# Nanobody design against a peptidase propeptide and YPEB domain-containing protein

The target is a peptidase propeptide and YPEB domain-containing protein from Gammaproteobacteria.

Target sequence: MIRKALTIFTLLFLFQAPNALAHGGGHGPIDEGQARALAADVTHQFADSDPGLGFGTLAASWKEIDPEAVKMHVKGAGYYIVSLENKTEGKTLYILMSATGSVFDANFTGEFPKVK

Starting nanobody, numbered sequentially along the chain: QVQLVESGGGSVQAGGSLRLSCAASGSTSSIKTMGWFRQAPGKEREGVAALSTGDGSTYYADSVKGRFTVSLDNAKNTVYLQMNSLKPEDTALYYCAATGINIDSPRFRSLYKYWGQGTQVTVSA

All structures and outcomes here are computed, and none has been confirmed by experiment.

## CDR2 and the target loop around Asp50

Our calculations indicate that Asp55→Pro, in the binder's CDR2, disfavors complex formation. Asp55 has no stable contact with the target, and the proline candidate cannot be placed reliably. Proline may restrict the loop's backbone, but the contacts offer no explanation.

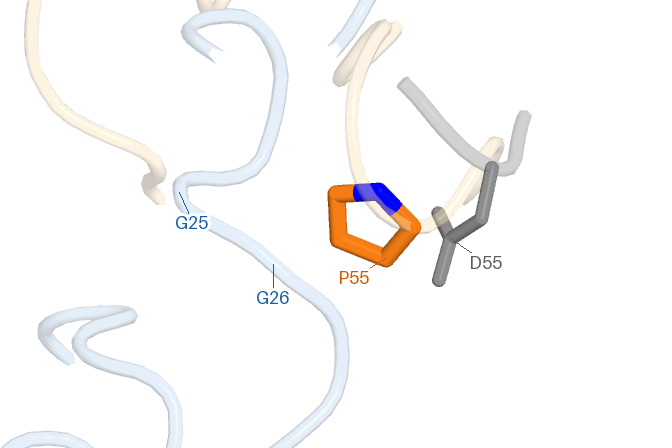
Asp55→Pro with target Gly25 and Gly26, showing the old side chain in gray, the new one in orange and target residues in blue. The close-ups each come from a single predicted structure, whose polar contacts are dashed; the description keeps to bonds found in a majority of the models.

Given Ser110→Tyr and Lys113→Phe in CDR3, the next candidate is expected to bind far less well than the parent sequence. Ser110 rests against target Ser49 and Pro51, while Lys113 has no lasting contact. The new binding mode is uncertain. Tyrosine may crowd the target loop, though the swaps cannot be judged separately.

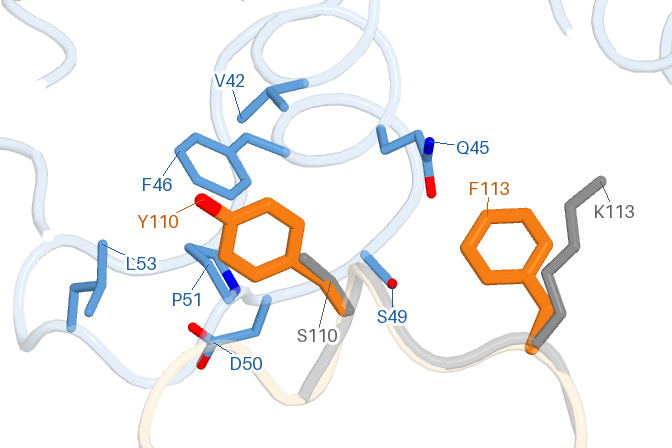
Ser110→Tyr and Lys113→Phe, overlaid on the parent pose with target Gln45, Phe46, Ser49 and Pro51.

The predicted affinity of the Arg109→Glu candidate comes out far behind that of the parent sequence. This CDR3 arginine forms a salt bridge with target Asp50 and a backbone hydrogen bond with Pro51. No dependable pose emerges with glutamate, probably because charge attraction becomes repulsion.

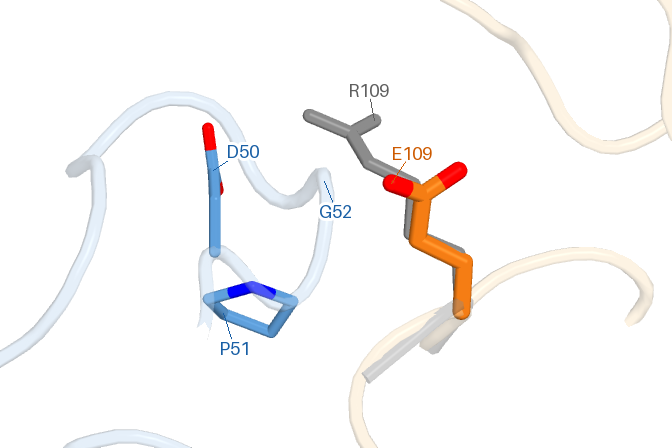
Arg109→Glu, overlaid on the parent pose with target Asp50, Pro51 and Gly52.

## The target strand and the binder's CDR loops

Our calculations indicate that Gly100→Asn and Asn102→Ser, together in CDR3, favor complex formation. Binder position 100 has no consistent contact before or after. Like the asparagine, binder Ser102 touches target Ser102 and forms a backbone hydrogen bond with target Val103. It also adds a hydrogen bond to target Ser102 as the pose shifts. That may help, but neither swap is tested alone. Both enter the parent sequence.

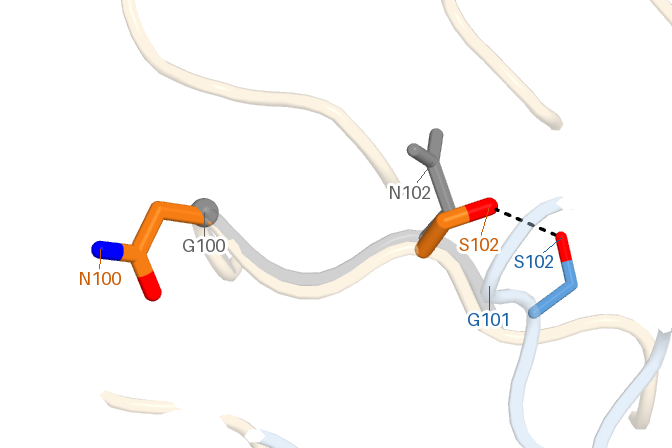
Gly100→Asn and Asn102→Ser with target Gly101 and Ser102, the earlier binder overlaid on the new pose.

With Gly54→Trp in CDR2, the candidate is expected to fall short of the parent sequence in binding. Gly54 makes no persistent target contact, and the tryptophan candidate has no well-defined placement. The contacts leave this unexplained, although the loop may need glycine's flexibility.

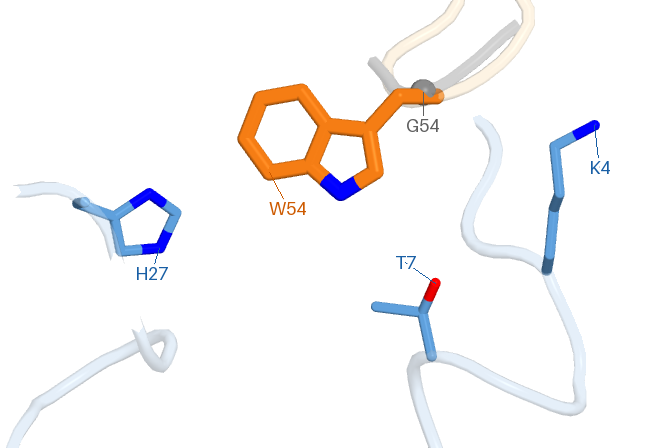
Gly54→Trp, overlaid on the parent pose with target Lys4, Thr7 and His27.

The modelled affinity of the Asp104→Glu candidate comes out ahead of the parent sequence's. Both CDR3 residues lie against target Ser102 and Phe104 and share a backbone hydrogen bond with Val103. Glutamate also hydrogen-bonds to target Ser102, a link that aspartate makes in the starting design but lacks in this parent. The longer side chain may reach more comfortably, and it is carried forward.

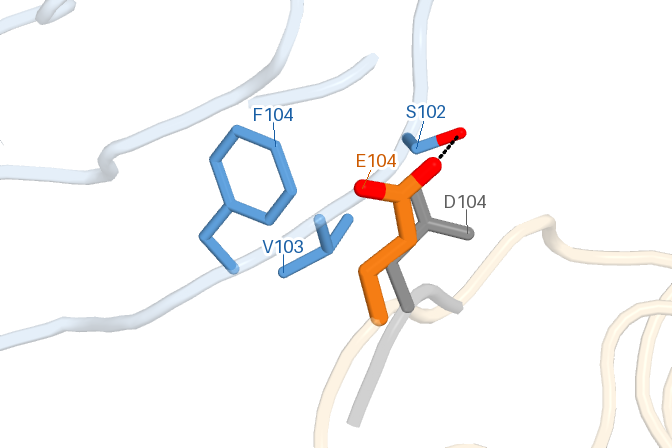
Asp104→Glu with target Ser102, Val103 and Phe104.

Our calculations indicate that Ser102→His combined with Ser105→Val strongly disfavors complex formation. In the parent sequence, binder Ser102 sits against the target strand at Ser102 and Val103, while binder Ser105 only grazes target Phe104. The candidate's pose is unresolved. Histidine could be too bulky beside the strand, but valine could equally be responsible.

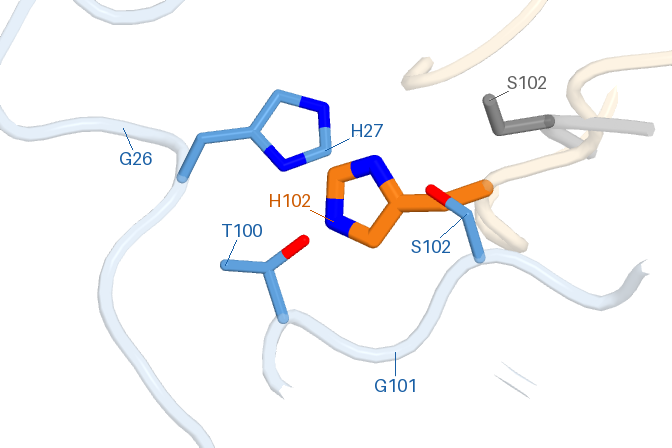
Ser102→His with target Thr100, Gly101 and Ser102.

## CDR3 along the helix, strand and loop

Given Leu111→Phe, the candidate is expected to bind much more weakly than the parent sequence. Binder Leu111 nestles against Val42, Gln45 and Phe46 on a target helix, and phenylalanine yields no trustworthy pose. Both residues are hydrophobic, so a flat, rigid ring may simply fit worse than a branched chain.

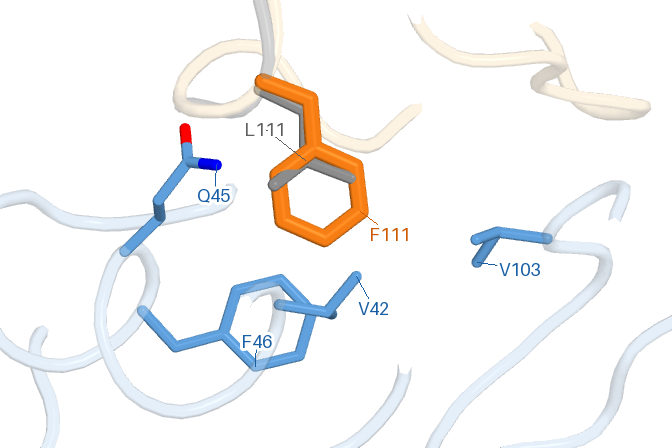
Leu111→Phe, overlaid on the parent pose with target Val42, Gln45, Phe46 and Val103.

For Ile103→Gln, the computed affinity lands far behind the parent sequence's. Binder Ile103 just brushes target Val103, and the glutamine candidate cannot be positioned with confidence. So light a contact hardly explains the loss. Isoleucine's β-branched shape may help its neighbors pair with the target strand.

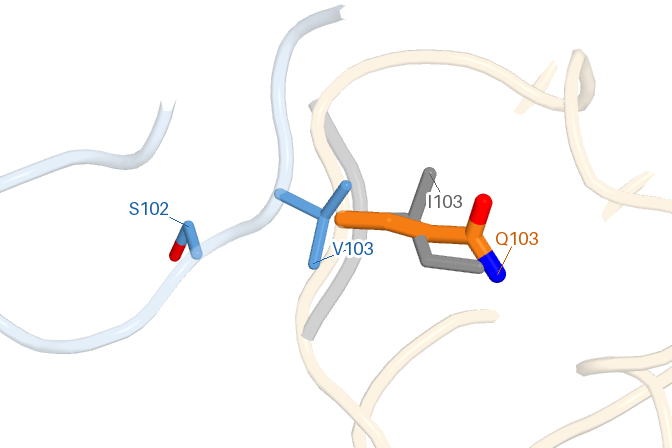
Ile103→Gln, overlaid on the parent pose with target Ser102 and Val103.

Our calculations indicate that Glu104→Leu disfavors complex formation. Leucine keeps the contacts with target Ser102 and Phe104 and the backbone bond to Val103, but its side chain cannot hydrogen-bond to Ser102. The pose shifts: binder Asp55 gains a hydrogen bond to target Thr100, binder Ile101 meets Gln45, and binder Ser105 settles against Phe104. Binder Glu44 also loses its like-charge pairing with target Asp50. However, the two Ser102 residues lose contact, as do binder Phe108 and target Asp105. Together with the glutamate result, this suggests that the side-chain hydrogen bond matters.

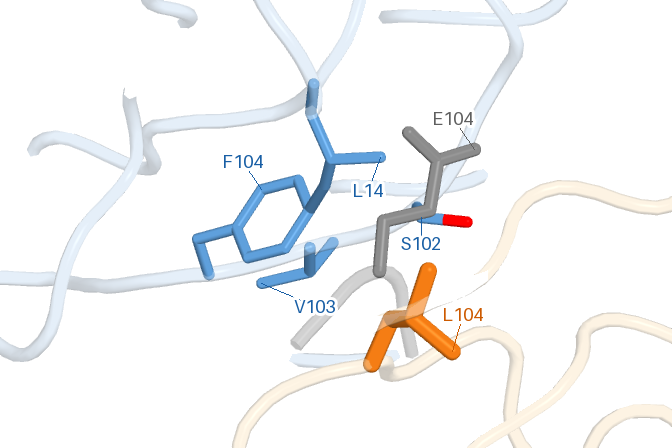
Glu104→Leu with target Ser102, Val103 and Phe104, the earlier binder overlaid on the new pose.

With Leu111→Trp, the candidate is expected to fall well short of the parent sequence in binding. Leucine's fit against target Val42, Gln45 and Phe46 gives way to an uncertain pose. Tryptophan is larger than phenylalanine and probably meets the same problem of shape.

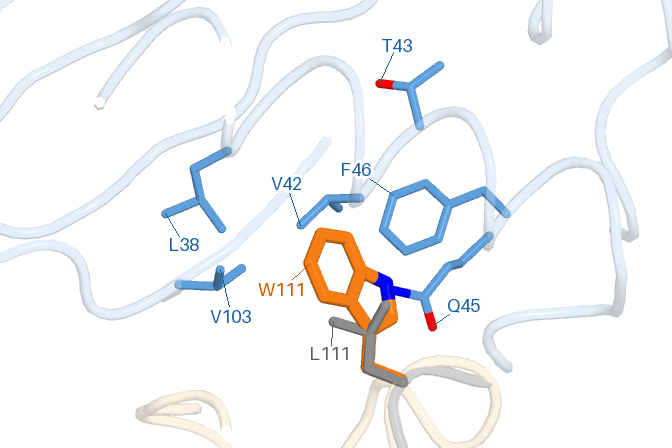
Leu111→Trp, overlaid on the parent pose with target Leu38, Val42, Gln45 and Phe46.

The predicted affinity of the Leu111→Tyr candidate comes out far below the parent sequence's. Again, no reliable arrangement replaces leucine's contacts with the target helix. Phenylalanine also loses heavily, so the ring is a likelier cause than the hydroxyl.

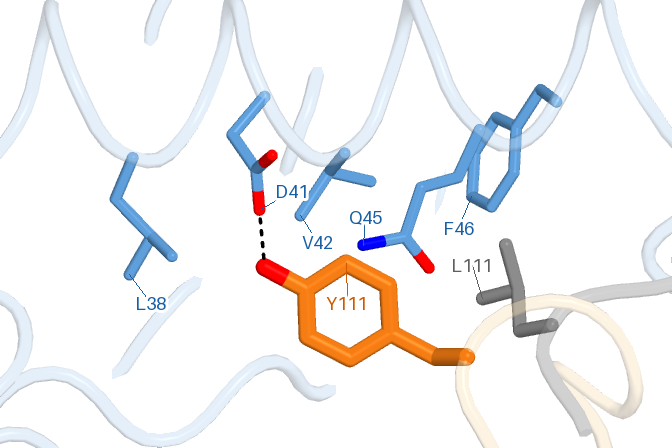
Leu111→Tyr with target Asp41, Val42, Gln45 and Phe46.

Our calculations indicate that Ser110→Asn strongly disfavors complex formation. Asparagine retains serine's contacts with target Ser49 and Pro51, reaches Asp50, and hydrogen-bonds to the backbone of Gln45 and Ser49. Binder Glu44 also ceases to sit near the like charge of target Asp50. These changes look helpful and do not account for the outcome, a reminder that extra contacts need not improve a design.

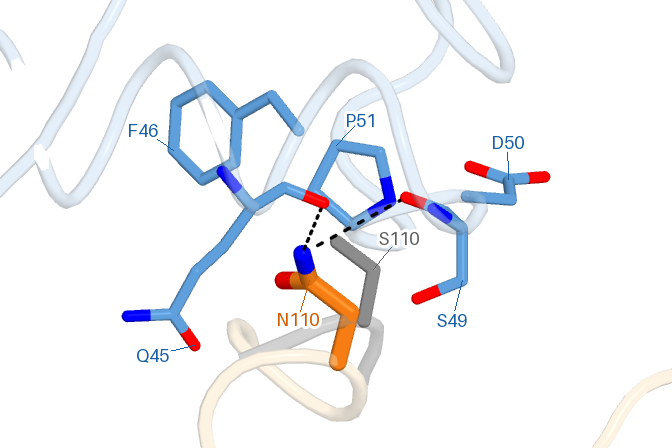
Ser110→Asn with target Gln45, Ser49, Asp50 and Pro51.

Given Ser110→Gln, the candidate is expected to trail the parent sequence in binding by a wide margin. Serine fits against target Ser49 and Pro51, whereas glutamine leaves the pose undetermined. Every replacement tried here is larger than serine, which suggests limited room, although tyrosine is tested only alongside another swap.

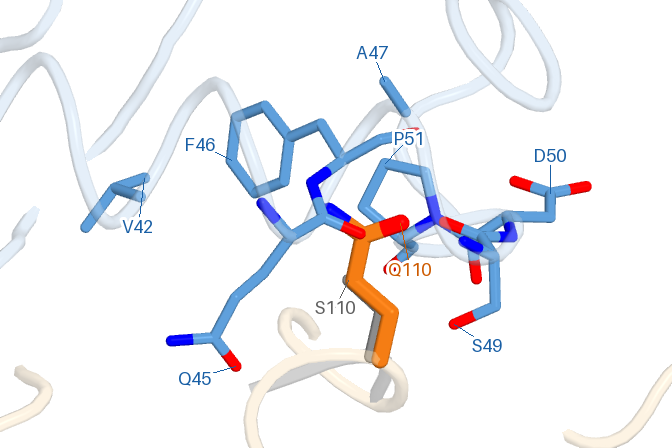
Ser110→Gln, overlaid on the parent pose with target Gln45, Ser49, Asp50 and Pro51.

## The patch around target Leu53

The modelled affinity of the Phe108→Leu candidate comes out ahead of the parent sequence's. Binder Phe108, in CDR3, lies against target Phe46, Leu53, Val103, Phe104 and Asp105. Leucine keeps the hydrophobic partners but loses the Asp105 contact and a backbone hydrogen bond with target Pro51. Binder Leu111 now reaches target Val103 too, so the smaller side chain may let the loop seat more snugly. The swap joins the parent sequence.

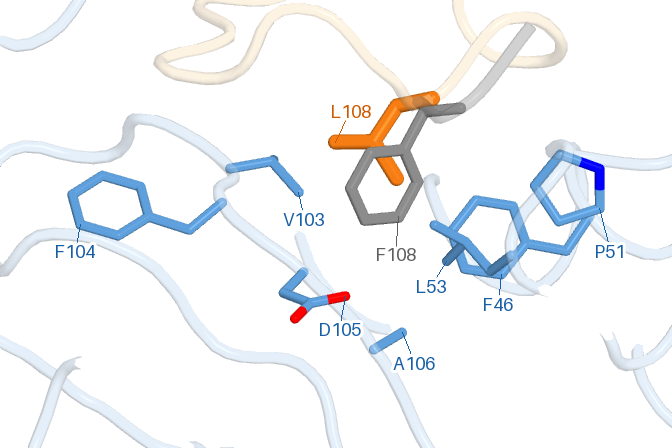
Phe108→Leu with target Phe46, Leu53, Val103, Phe104 and Asp105.

Our calculations indicate that Arg107→Lys, also in CDR3, favors complex formation. Lysine stays against target Leu53 but gives up arginine's salt bridge with target Asp105. The pose shifts, and binder Leu108 recovers the backbone hydrogen bond with target Pro51. Better seating of the loop may outweigh the lost ion pair, and the swap is kept.

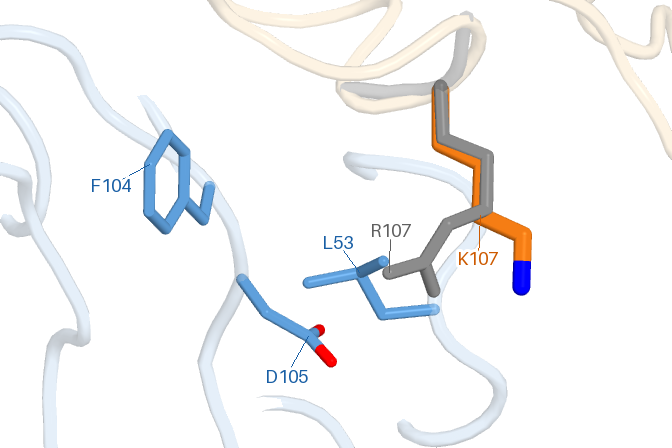
Arg107→Lys with target Leu53, Phe104 and Asp105.

## The interface as a whole

The best design carries Gly100→Asn, Asn102→Ser, Asp104→Glu, Arg107→Lys and Phe108→Leu. Its interface is modelled with confidence, and it is predicted to bind far better than the starting nanobody.

Final sequence: QVQLVESGGGSVQAGGSLRLSCAASGSTSSIKTMGWFRQAPGKEREGVAALSTGDGSTYYADSVKGRFTVSLDNAKNTVYLQMNSLKPEDTALYYCAATNISIESPKLRSLYKYWGQGTQVTVSA

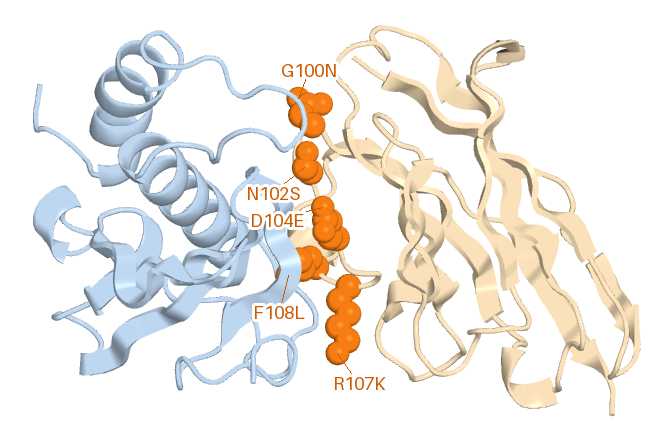
The final complex, with the target in pale blue, the binder in pale orange and side chains that differ from the start as orange spheres.

The predictions favor a CDR3 that spans the target's strand, loop and helix. Along the strand, binder positions 102 and 104 form backbone hydrogen bonds with target Val103. Glutamate at 104 also bonds to target Ser102, while serine at 102 is supported only in combination with Asn100.

The hydrophobic surface of target Val42, Phe46, Leu53 and Val103 favors leucine over aromatic residues at binder positions 108 and 111. At the target loop, the preference is for positively charged Arg109 opposite Asp50, a small Ser110 beside Ser49 and Pro51, and Lys107 against Leu53. A salt bridge to target Asp105 appears dispensable.

On the binder, the predictions argue against a negative charge at 109, larger side chains at 110, rings at 111, leucine at 104, glutamine at 103, and His102 paired with Val105. They also disfavor Trp54 and Pro55 in CDR2, even though the original residues there make no stable target contact.